Substitutions in a minibinder directed at an Lcl C-terminal domain-containing protein

Target sequence: MKFKLITTFAAMSLSFNVIAGVCYDSVTQTTPTERFTINTDGTVSDSKTGLMWQRCSYGQVYNNATATCEGSTPSLTWQAALRGAVNDTTASYNDWQVPNIKELASIVEHRCTEPSINESVFLGTKLQNYWTNTSGVNTINSAWVYQFASGLNSLHAKTSSVYLRLMRYEK

Starting binder, 76 residues: QDRPSEEEIELFLDFIRELIEENKKSLSESEYFEKFEKFIKENFPGASSKVYRHLRSLFEYEMGEHFPDLFDFFYQ

In silico complex, binder last:
Amino acid sequence: MKFKLITTFAAMSLSFNVIAGVCYDSVTQTTPTERFTINTDGTVSDSKTGLMWQRCSYGQVYNNATATCEGSTPSLTWQAALRGAVNDTTASYNDWQVPNIKELASIVEHRCTEPSINESVFLGTKLQNYWTNTSGVNTINSAWVYQFASGLNSLHAKTSSVYLRLMRYEK
Amino acid sequence: QDRPSEEEIELFLDFIRELIEENKKSLSESEYFEKFEKFIKENFPGASSKVYRHLRSLFEYEMGEHFPDLFDFFYQ
Repeated sequence: MKFKLITTFAAMSLSFNVIAGVCYDSVTQTTPTERFTINTDGTVSDSKTGLMWQRCSYGQVYNNATATCEGSTPSLTWQAALRGAVNDTTASYNDWQVPNIKELASIVEHRCTEPSINESVFLGTKLQNYWTNTSGVNTINSAWVYQFASGLNSLHAKTSSVYLRLMRYEK
Repeated sequence: QDRPSEEEIELFLDFIRELIEENKKSLSESEYFEKFEKFIKENFPGASSKVYRHLRSLFEYEMGEHFPDLFDFFYQ
């Protein structure tokens, strides 16, 4: 007779439905943990979009041994955010980019607020605005952001100080 | 209030489902948005700015998922 090892089913289920925010039962989770592969180099591969994300906010350094993001994450102007992406070499990649609004929206957890992000995947997330590289069509001096406290987008002047998470096309 | 109630979300999701099922890409992006605005005006006339923006964010997400080639209004 074989013993069935069922012990981890309860432990595995906690990563699906335990979010530290206010969640709507009626909304299907949009960023389930199984969609993502957590790499050991501080990157996250997203099977749904083909994107790779930095696991930490810009300016932090991932510590794989502790699964933590260390250091400060600055808020930046839009120009500094674009410059930051060009200069970033996390995980020895040199093609990091500021996401466009659709790409950033893909990691917003639309089921929940406070936060509106899967914190088991995306560590060290400020519950504040994050830049996209999408300019306002009728407001060229503004660009779109998502706020991860609320999951809401808005236009912000490019001179504002806003946080950043970088991505690249994994292909 | 700063966010929709669960009941308000349920009503809104019913609207989204009906909108998707009844129109199946027969409308333009602007026509879908006009239906959204009409629904909000009729069912959420006293909604705060934050409630409105929450429903709009969810609308944009759901429409983008169901009609990925139609909805480019993020680039407007």

The site consists mostly of target loops, around Val22 to Thr30 and His110 to Glu114, together with a strand segment from Gly151 to Asn153 and a helical edge at Lys102. The binder's N-terminal loop and helix 1 meet the first of these loops, helix 3 lies across His110 and the strand, and the C-terminal loop reaches Lys102. All structures and binding effects described here are computed estimates that await experimental confirmation. Each variant is built on and compared with the best design so far, called the incumbent.

The first variant carries Glu60→Gln in helix 3, where the glutamate hydrogen-bonds to target Asn153. Once this substitution is made, the binder is predicted to grip the target more tightly than the starting design does. Glutamine keeps the hydrogen bond, and the backbone of binder Phe71 gains one to target Lys102. A neutral amide may suit the uncharged asparagine because it costs less to strip of water than a carboxylate. This variant becomes the incumbent.

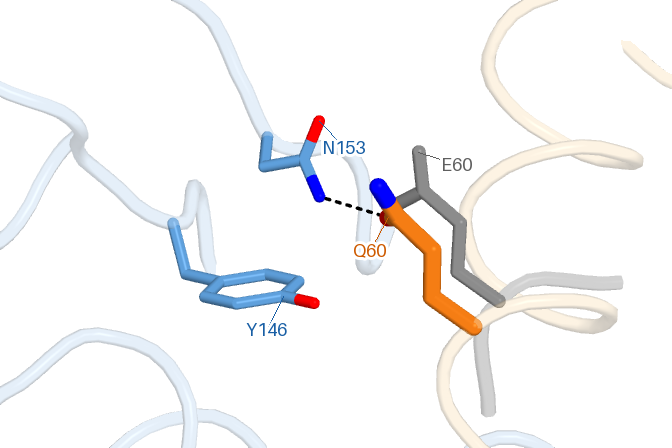
Glu60→Gln near target Tyr146 and Asn153, with the old side chain in gray, the new one in orange and target residues in blue. In every panel, a dashed line is a polar contact in that particular model; the text goes by what most predictions agree on, which may be fewer bonds.

Arg3→Tyr alters an N-terminal loop residue that touches target Val22 and Tyr24 and hydrogen-bonds to the latter. Predicted binding improves. The tyrosine lies against target Val22, Thr113 and Glu114 and hydrogen-bonds to Glu114, which also gains a salt bridge with binder Lys50. A ring with a polar tip plausibly suits this mixed surface by bridging the two target loops. Tyr3 is retained.

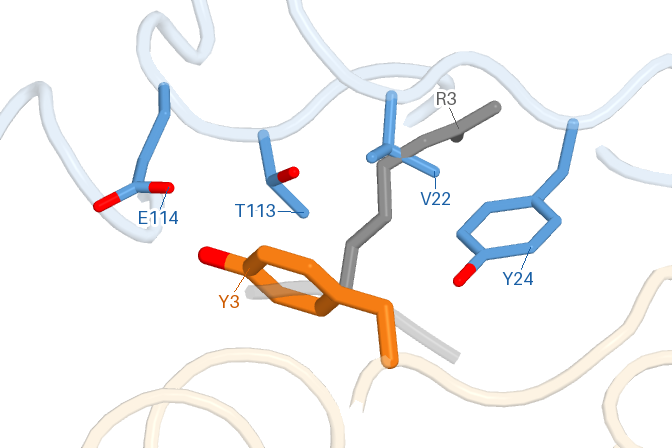
Arg3→Tyr with target Val22, Tyr24, Thr113 and Glu114, the old binder superposed on the new pose.

Glu10→Lys and Ser57→Ala are introduced together. In helix 1, Glu10 hydrogen-bonds to target Ser26; in helix 3, Ser57 sits against target Gly151 and Leu152 and hydrogen-bonds to the Ser150 backbone. As a result of the pair, computed affinity is gained. Both hydrogen bonds disappear, but Lys10 still touches Ser26 and Ala57 keeps Gly151 and Leu152. Alanine may fit this close, nonpolar contact while stabilizing the helix, although the two contributions cannot be separated. Both are carried forward.

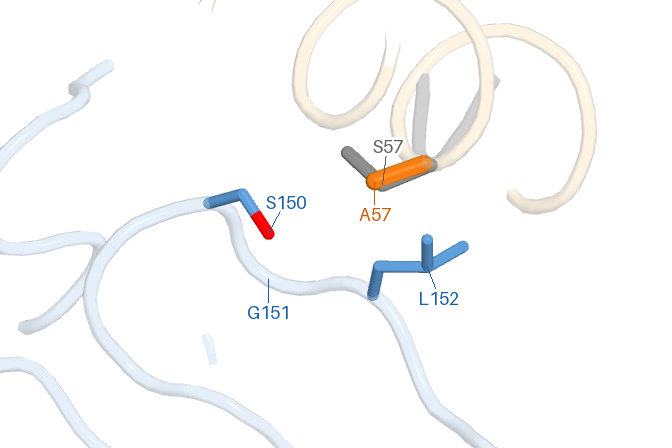
Ser57→Ala beside target Ser150, Gly151 and Leu152.

The next variant combines Glu6→Asp with Ala57→Gly. Glu6, in helix 1, leans on target Tyr24 and Asp25 and hydrogen-bonds to the backbone of Asp25 and Ser26 and to the Ser26 side chain; Ala57 meets Gly151 and Leu152. According to the model, the pair likely diminishes binding. Aspartate preserves the hydrogen bonds but loses the packing against Asp25, and glycine only grazes the target. Either shortening could loosen the fit, and neither is kept.

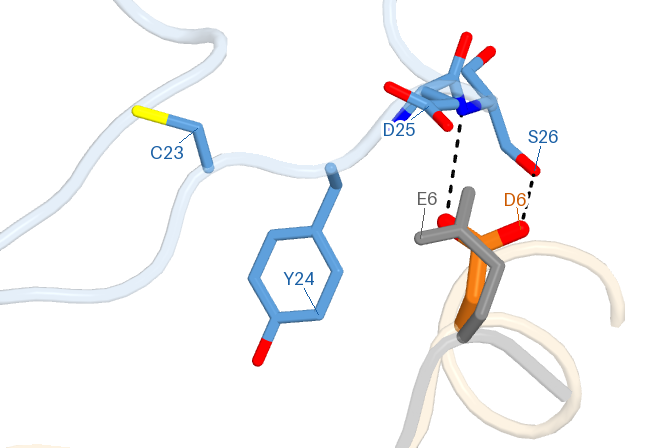
Glu6→Asp at the target loop comprising Cys23, Tyr24, Asp25 and Ser26.

Glu6→Asn alone replaces the same hydrogen-bonding glutamate with a shorter, neutral side chain. The modelled interface binds far worse. Asn6 merely brushes target Tyr24, the hydrogen bonds are gone, and binder Tyr3, Lys10 and Lys50 also lose contacts. A carboxylate, which accepts hydrogen bonds at both oxygens, appears to anchor this loop in a way the amide cannot. Glu6 stays.

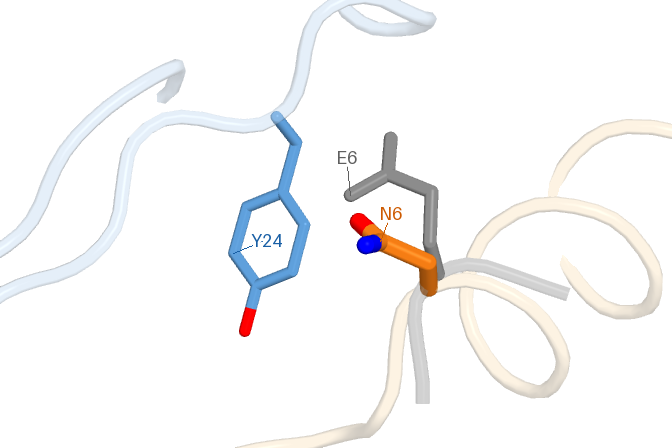
Glu6→Asn near target Tyr24, with the old binder overlaid on the new pose.

Lys10→Glu, a reversion at the residue touching target Ser26, is paired with His54→Tyr in helix 3, where the histidine rests against target Thr113. Judged against the incumbent, the predicted hold is looser. Glu10 recovers its hydrogen bond, and Tyr54 contacts Tyr24 and Thr113 and hydrogen-bonds to the His110 backbone, but binder Tyr3, Arg56 and Ala57 each lose some packing. The larger ring may displace its neighbors, though the reversion could also contribute. The pair is discarded.

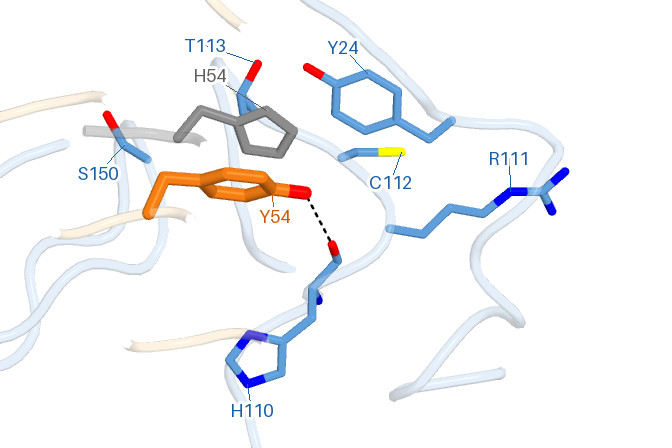
His54→Tyr among target Tyr24, His110, Cys112, Thr113 and Ser150.

Tyr3→Arg and Phe74→Ile change opposite ends of the binder. Tyr3 spans target Val22, Thr113 and Glu114, while Phe74 lies against target Ile101 and Lys102. With both made, the binder is expected to grip about as tightly as the incumbent. Arg3 keeps Val22 and forms a salt bridge with Glu114, and Ile74 keeps only Ile101. The salt bridge may compensate for the lost ring contacts, or the two substitutions may offset each other. The incumbent is unchanged.

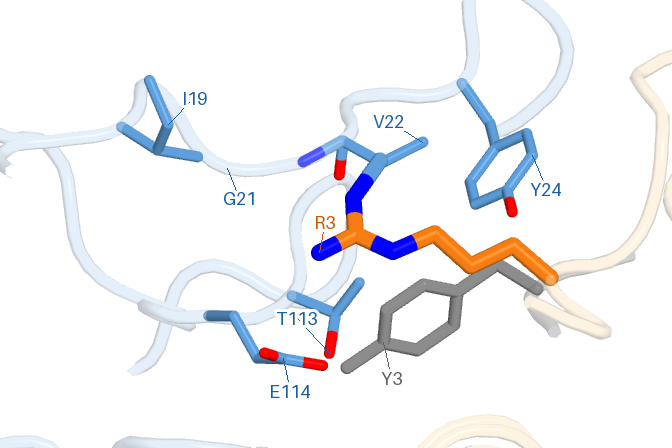
Tyr3→Arg with target Val22, Tyr24, Thr113 and Glu114.

Glu6→Phe puts an aromatic ring in place of the carboxylate bonded to target Asp25 and Ser26. Predicted binding worsens greatly. The binder cannot be placed with confidence, so no new contacts can be assigned. Phenylalanine's side chain cannot form those hydrogen bonds, which likely explains the result, and it is not adopted.

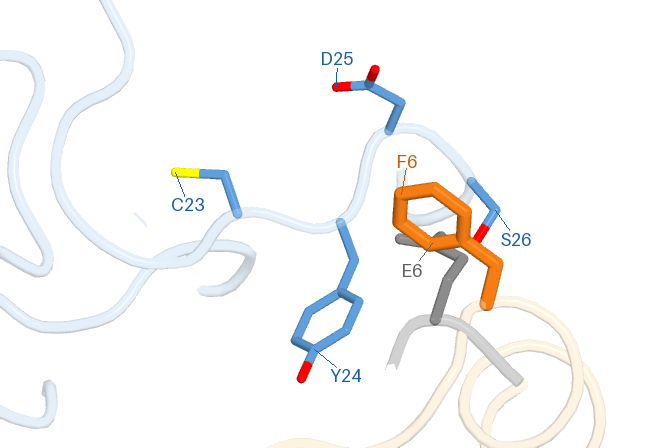
Glu6→Phe with target Cys23, Tyr24, Asp25 and Ser26.

Ile9→Met in helix 1 accompanies Lys50→Val in helix 3. Ile9 touches target Tyr24, and Lys50 forms the salt bridge with target Glu114. Together they produce a gain in computed affinity. Met9 reaches both Tyr24 and Val27, while Val50 gives up the salt bridge and nestles against Glu114 and Ala149. Binder Pro4 and His54 also settle against Tyr24, and Leu13 against Val27. Broader nonpolar contact seems to outweigh the lost charge pair, although neither substitution can be credited alone. Both enter the incumbent.

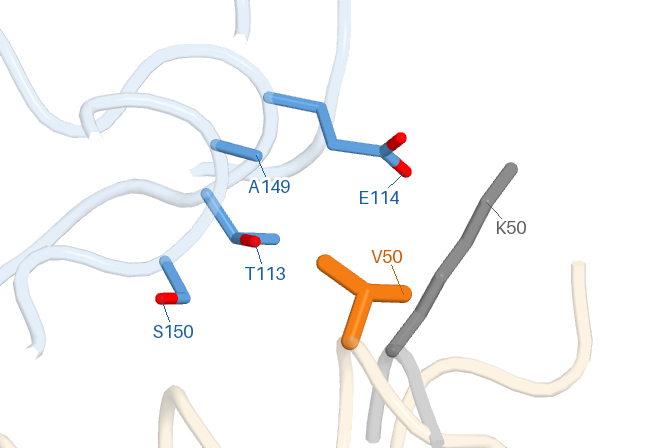
Lys50→Val beside target Thr113, Glu114, Ala149 and Ser150.

Arg53→Asn and Tyr61→Lys both fall in helix 3, where Arg53 touches target Leu152 and Tyr61 touches target Thr30 and His110. By the model's account, they likely have no effect on binding. The new residues keep the same partners, although binder Val50 slips off Ala149. These contacts seem to need no particular end group. Neither substitution is carried forward.

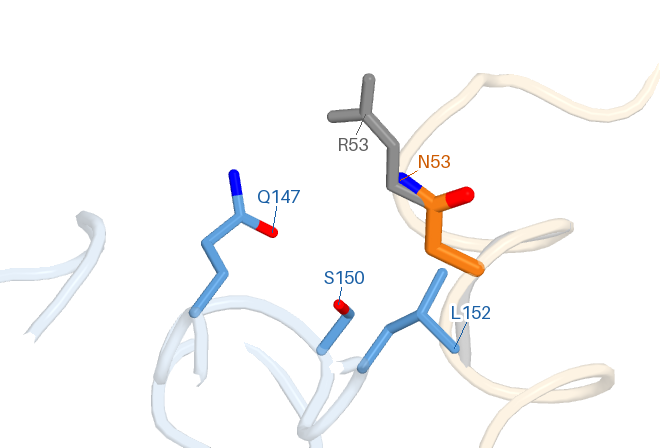
Arg53→Asn near target Gln147, Ser150 and Leu152.

Val50→Ile adds one carbon to the side chain lodged against target Glu114 and Ala149. For this variant, the interface is predicted to bind much worse. Ile50 leaves both partners and only skims Ser150 and Leu152, while binder Tyr3 and Pro4 lose contacts with the target loops. Since the longer, flexible lysine was accommodated here, the difficulty is probably the shape of the larger branched side chain. Val50 remains.

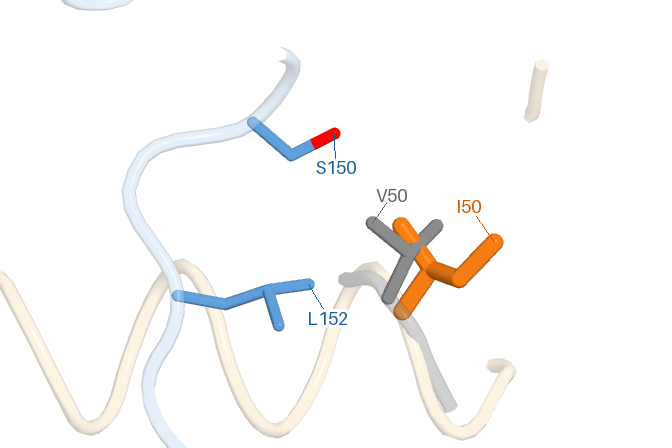
Val50→Ile near target Ser150 and Leu152, with the old binder superposed on the new pose.

Arg53→Asn is next combined with Arg56→Lys; both helix 3 arginines lean on target Leu152. Relative to the incumbent, the modelled hold is neither firmer nor looser. Both replacements still touch Leu152, suggesting that this contact needs side-chain carbon more than a guanidinium group. The arginines are retained.

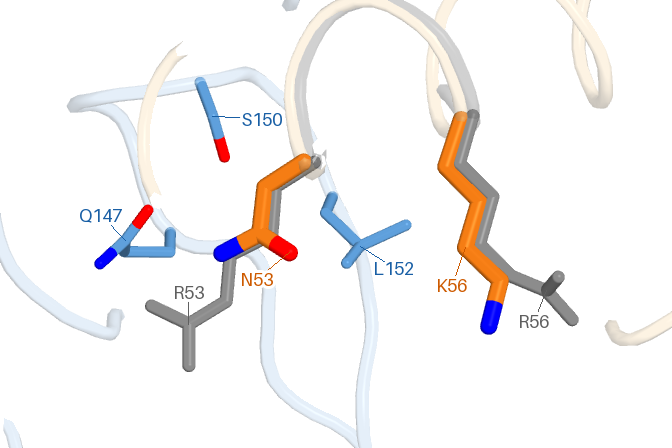
Arg53→Asn and Arg56→Lys with target Gln147, Ser150 and Leu152.

Tyr61→Lys by itself removes the ring that meets target Thr30 and His110. The binder is predicted to grip about as tightly as before. Lysine touches only His110, implying that the ring and its Thr30 contact add little. The incumbent keeps Tyr61.

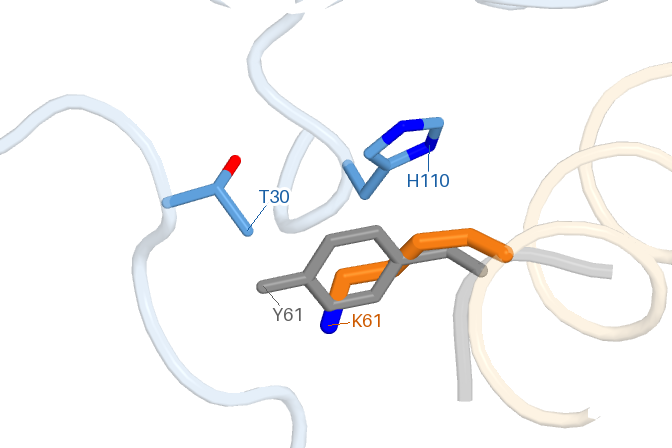
Tyr61→Lys beside target Thr30 and His110.

Ala57→His enlarges the residue facing target Gly151 and Leu152. Computed binding worsens sharply. The histidine keeps both partners and adds hydrogen bonds to His110 and the Gly151 backbone, but binder His54 loses its contact with Tyr24 and its hydrogen bond to the Cys112 backbone. The ring probably props helix 3 out of its seat, at a cost the new bonds do not repay. It is not kept.

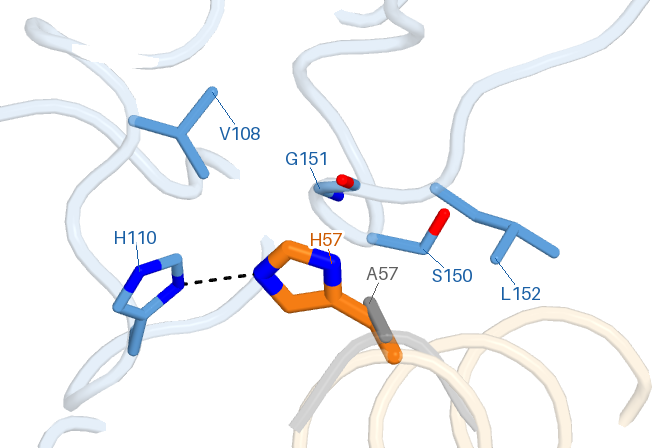
Ala57→His among target Val108, His110, Ser150, Gly151 and Leu152.

Ala57→Val places a branched, nonpolar side chain at the same Gly151 and Leu152 contact. A large amount of predicted affinity is lost. Valine touches both residues, yet binder His54 separates from Cys112 and Val50 from Ala149. As with histidine, extra bulk appears to disturb the seating of the helix, and valine is also a poorer helix former. Ala57 stays.

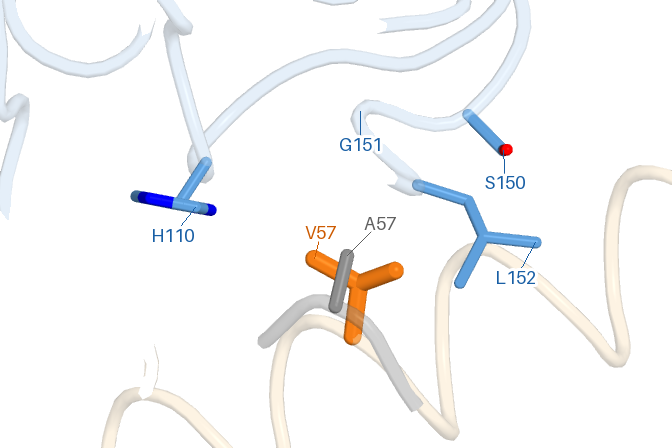
Ala57→Val with target His110, Ser150, Gly151 and Leu152.

Arg53→Asn, at the target Leu152 contact, is now paired with Phe73→Pro in the C-terminal loop, where the phenylalanine only brushes target Trp144. The model indicates that binding is likely unaffected. Asn53 keeps Leu152, and Pro73 makes no lasting contact, consistent with a peripheral position. Binder His54 loses its hydrogen bond to Cys112 while Asp72 gains a salt bridge with target Lys102, so that hydrogen bond alone seems not to be decisive. The incumbent stands.

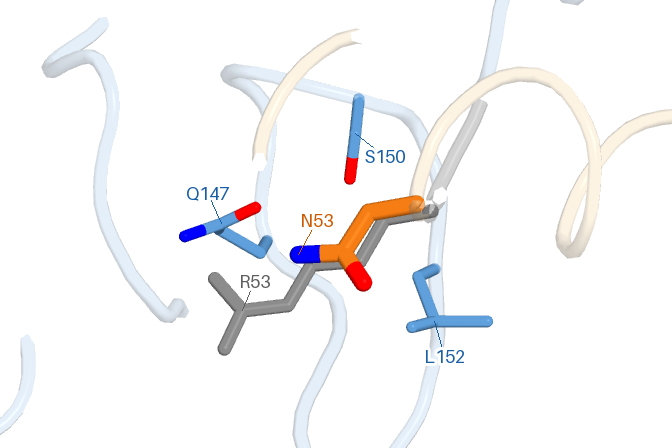
Arg53→Asn alongside target Gln147, Ser150 and Leu152.

Met9→Leu is combined with Gln60→Tyr. Met9 covers target Tyr24 and Val27, whereas Gln60 by now only grazes target Asn153. The computed interface binds far worse. Leu9 loses Val27, Tyr60 finds no stable partner, and the binder shifts, with Pro4, Lys10 and Val50 all losing contacts. Leucine's shorter reach or tyrosine's bulk could be responsible, and both are dropped.

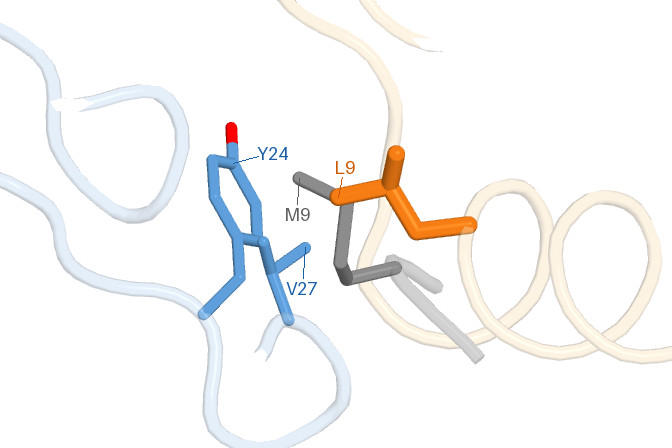
Met9→Leu beside target Tyr24 and Val27.

The best design overall carries Arg3→Tyr, Ile9→Met, Glu10→Lys, Lys50→Val, Ser57→Ala and Glu60→Gln. It is predicted to bind far better than the starting binder, and its interface is modelled with confidence.

Final binder: QDYPSEEEMKLFLDFIRELIEENKKSLSESEYFEKFEKFIKENFPGASSVVYRHLRALFQYEMGEHFPDLFDFFYQ

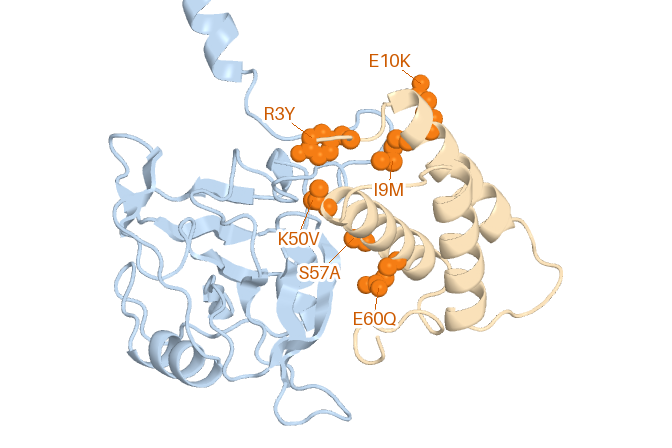
The final complex, with the target in pale blue, the binder in pale orange and side chains that differ from the start as orange spheres.

The predictions favor a binder that anchors the target's Tyr24 to Val27 loop and seats helix 3 closely against Gly151 and Leu152. Binder position 6 calls for a carboxylate, preferably glutamate, to hydrogen-bond with Asp25 and Ser26 despite the like charge on Asp25. Position 57 calls for a very small side chain, with alanine in the best design, and position 50 for valine against Glu114 and Ala149. Around these, the favored arrangement has methionine at 9 covering Tyr24 and Val27, histidine at 54 against the His110 to Thr113 loop, tyrosine or possibly arginine at 3 reaching Glu114, and glutamine over glutamate at 60. Positions 53, 56, 61 and 73 tolerate the replacements tried. The clearest things to avoid are asparagine or phenylalanine at 6, isoleucine at 50, and added bulk at 57, even when it brings new hydrogen bonds.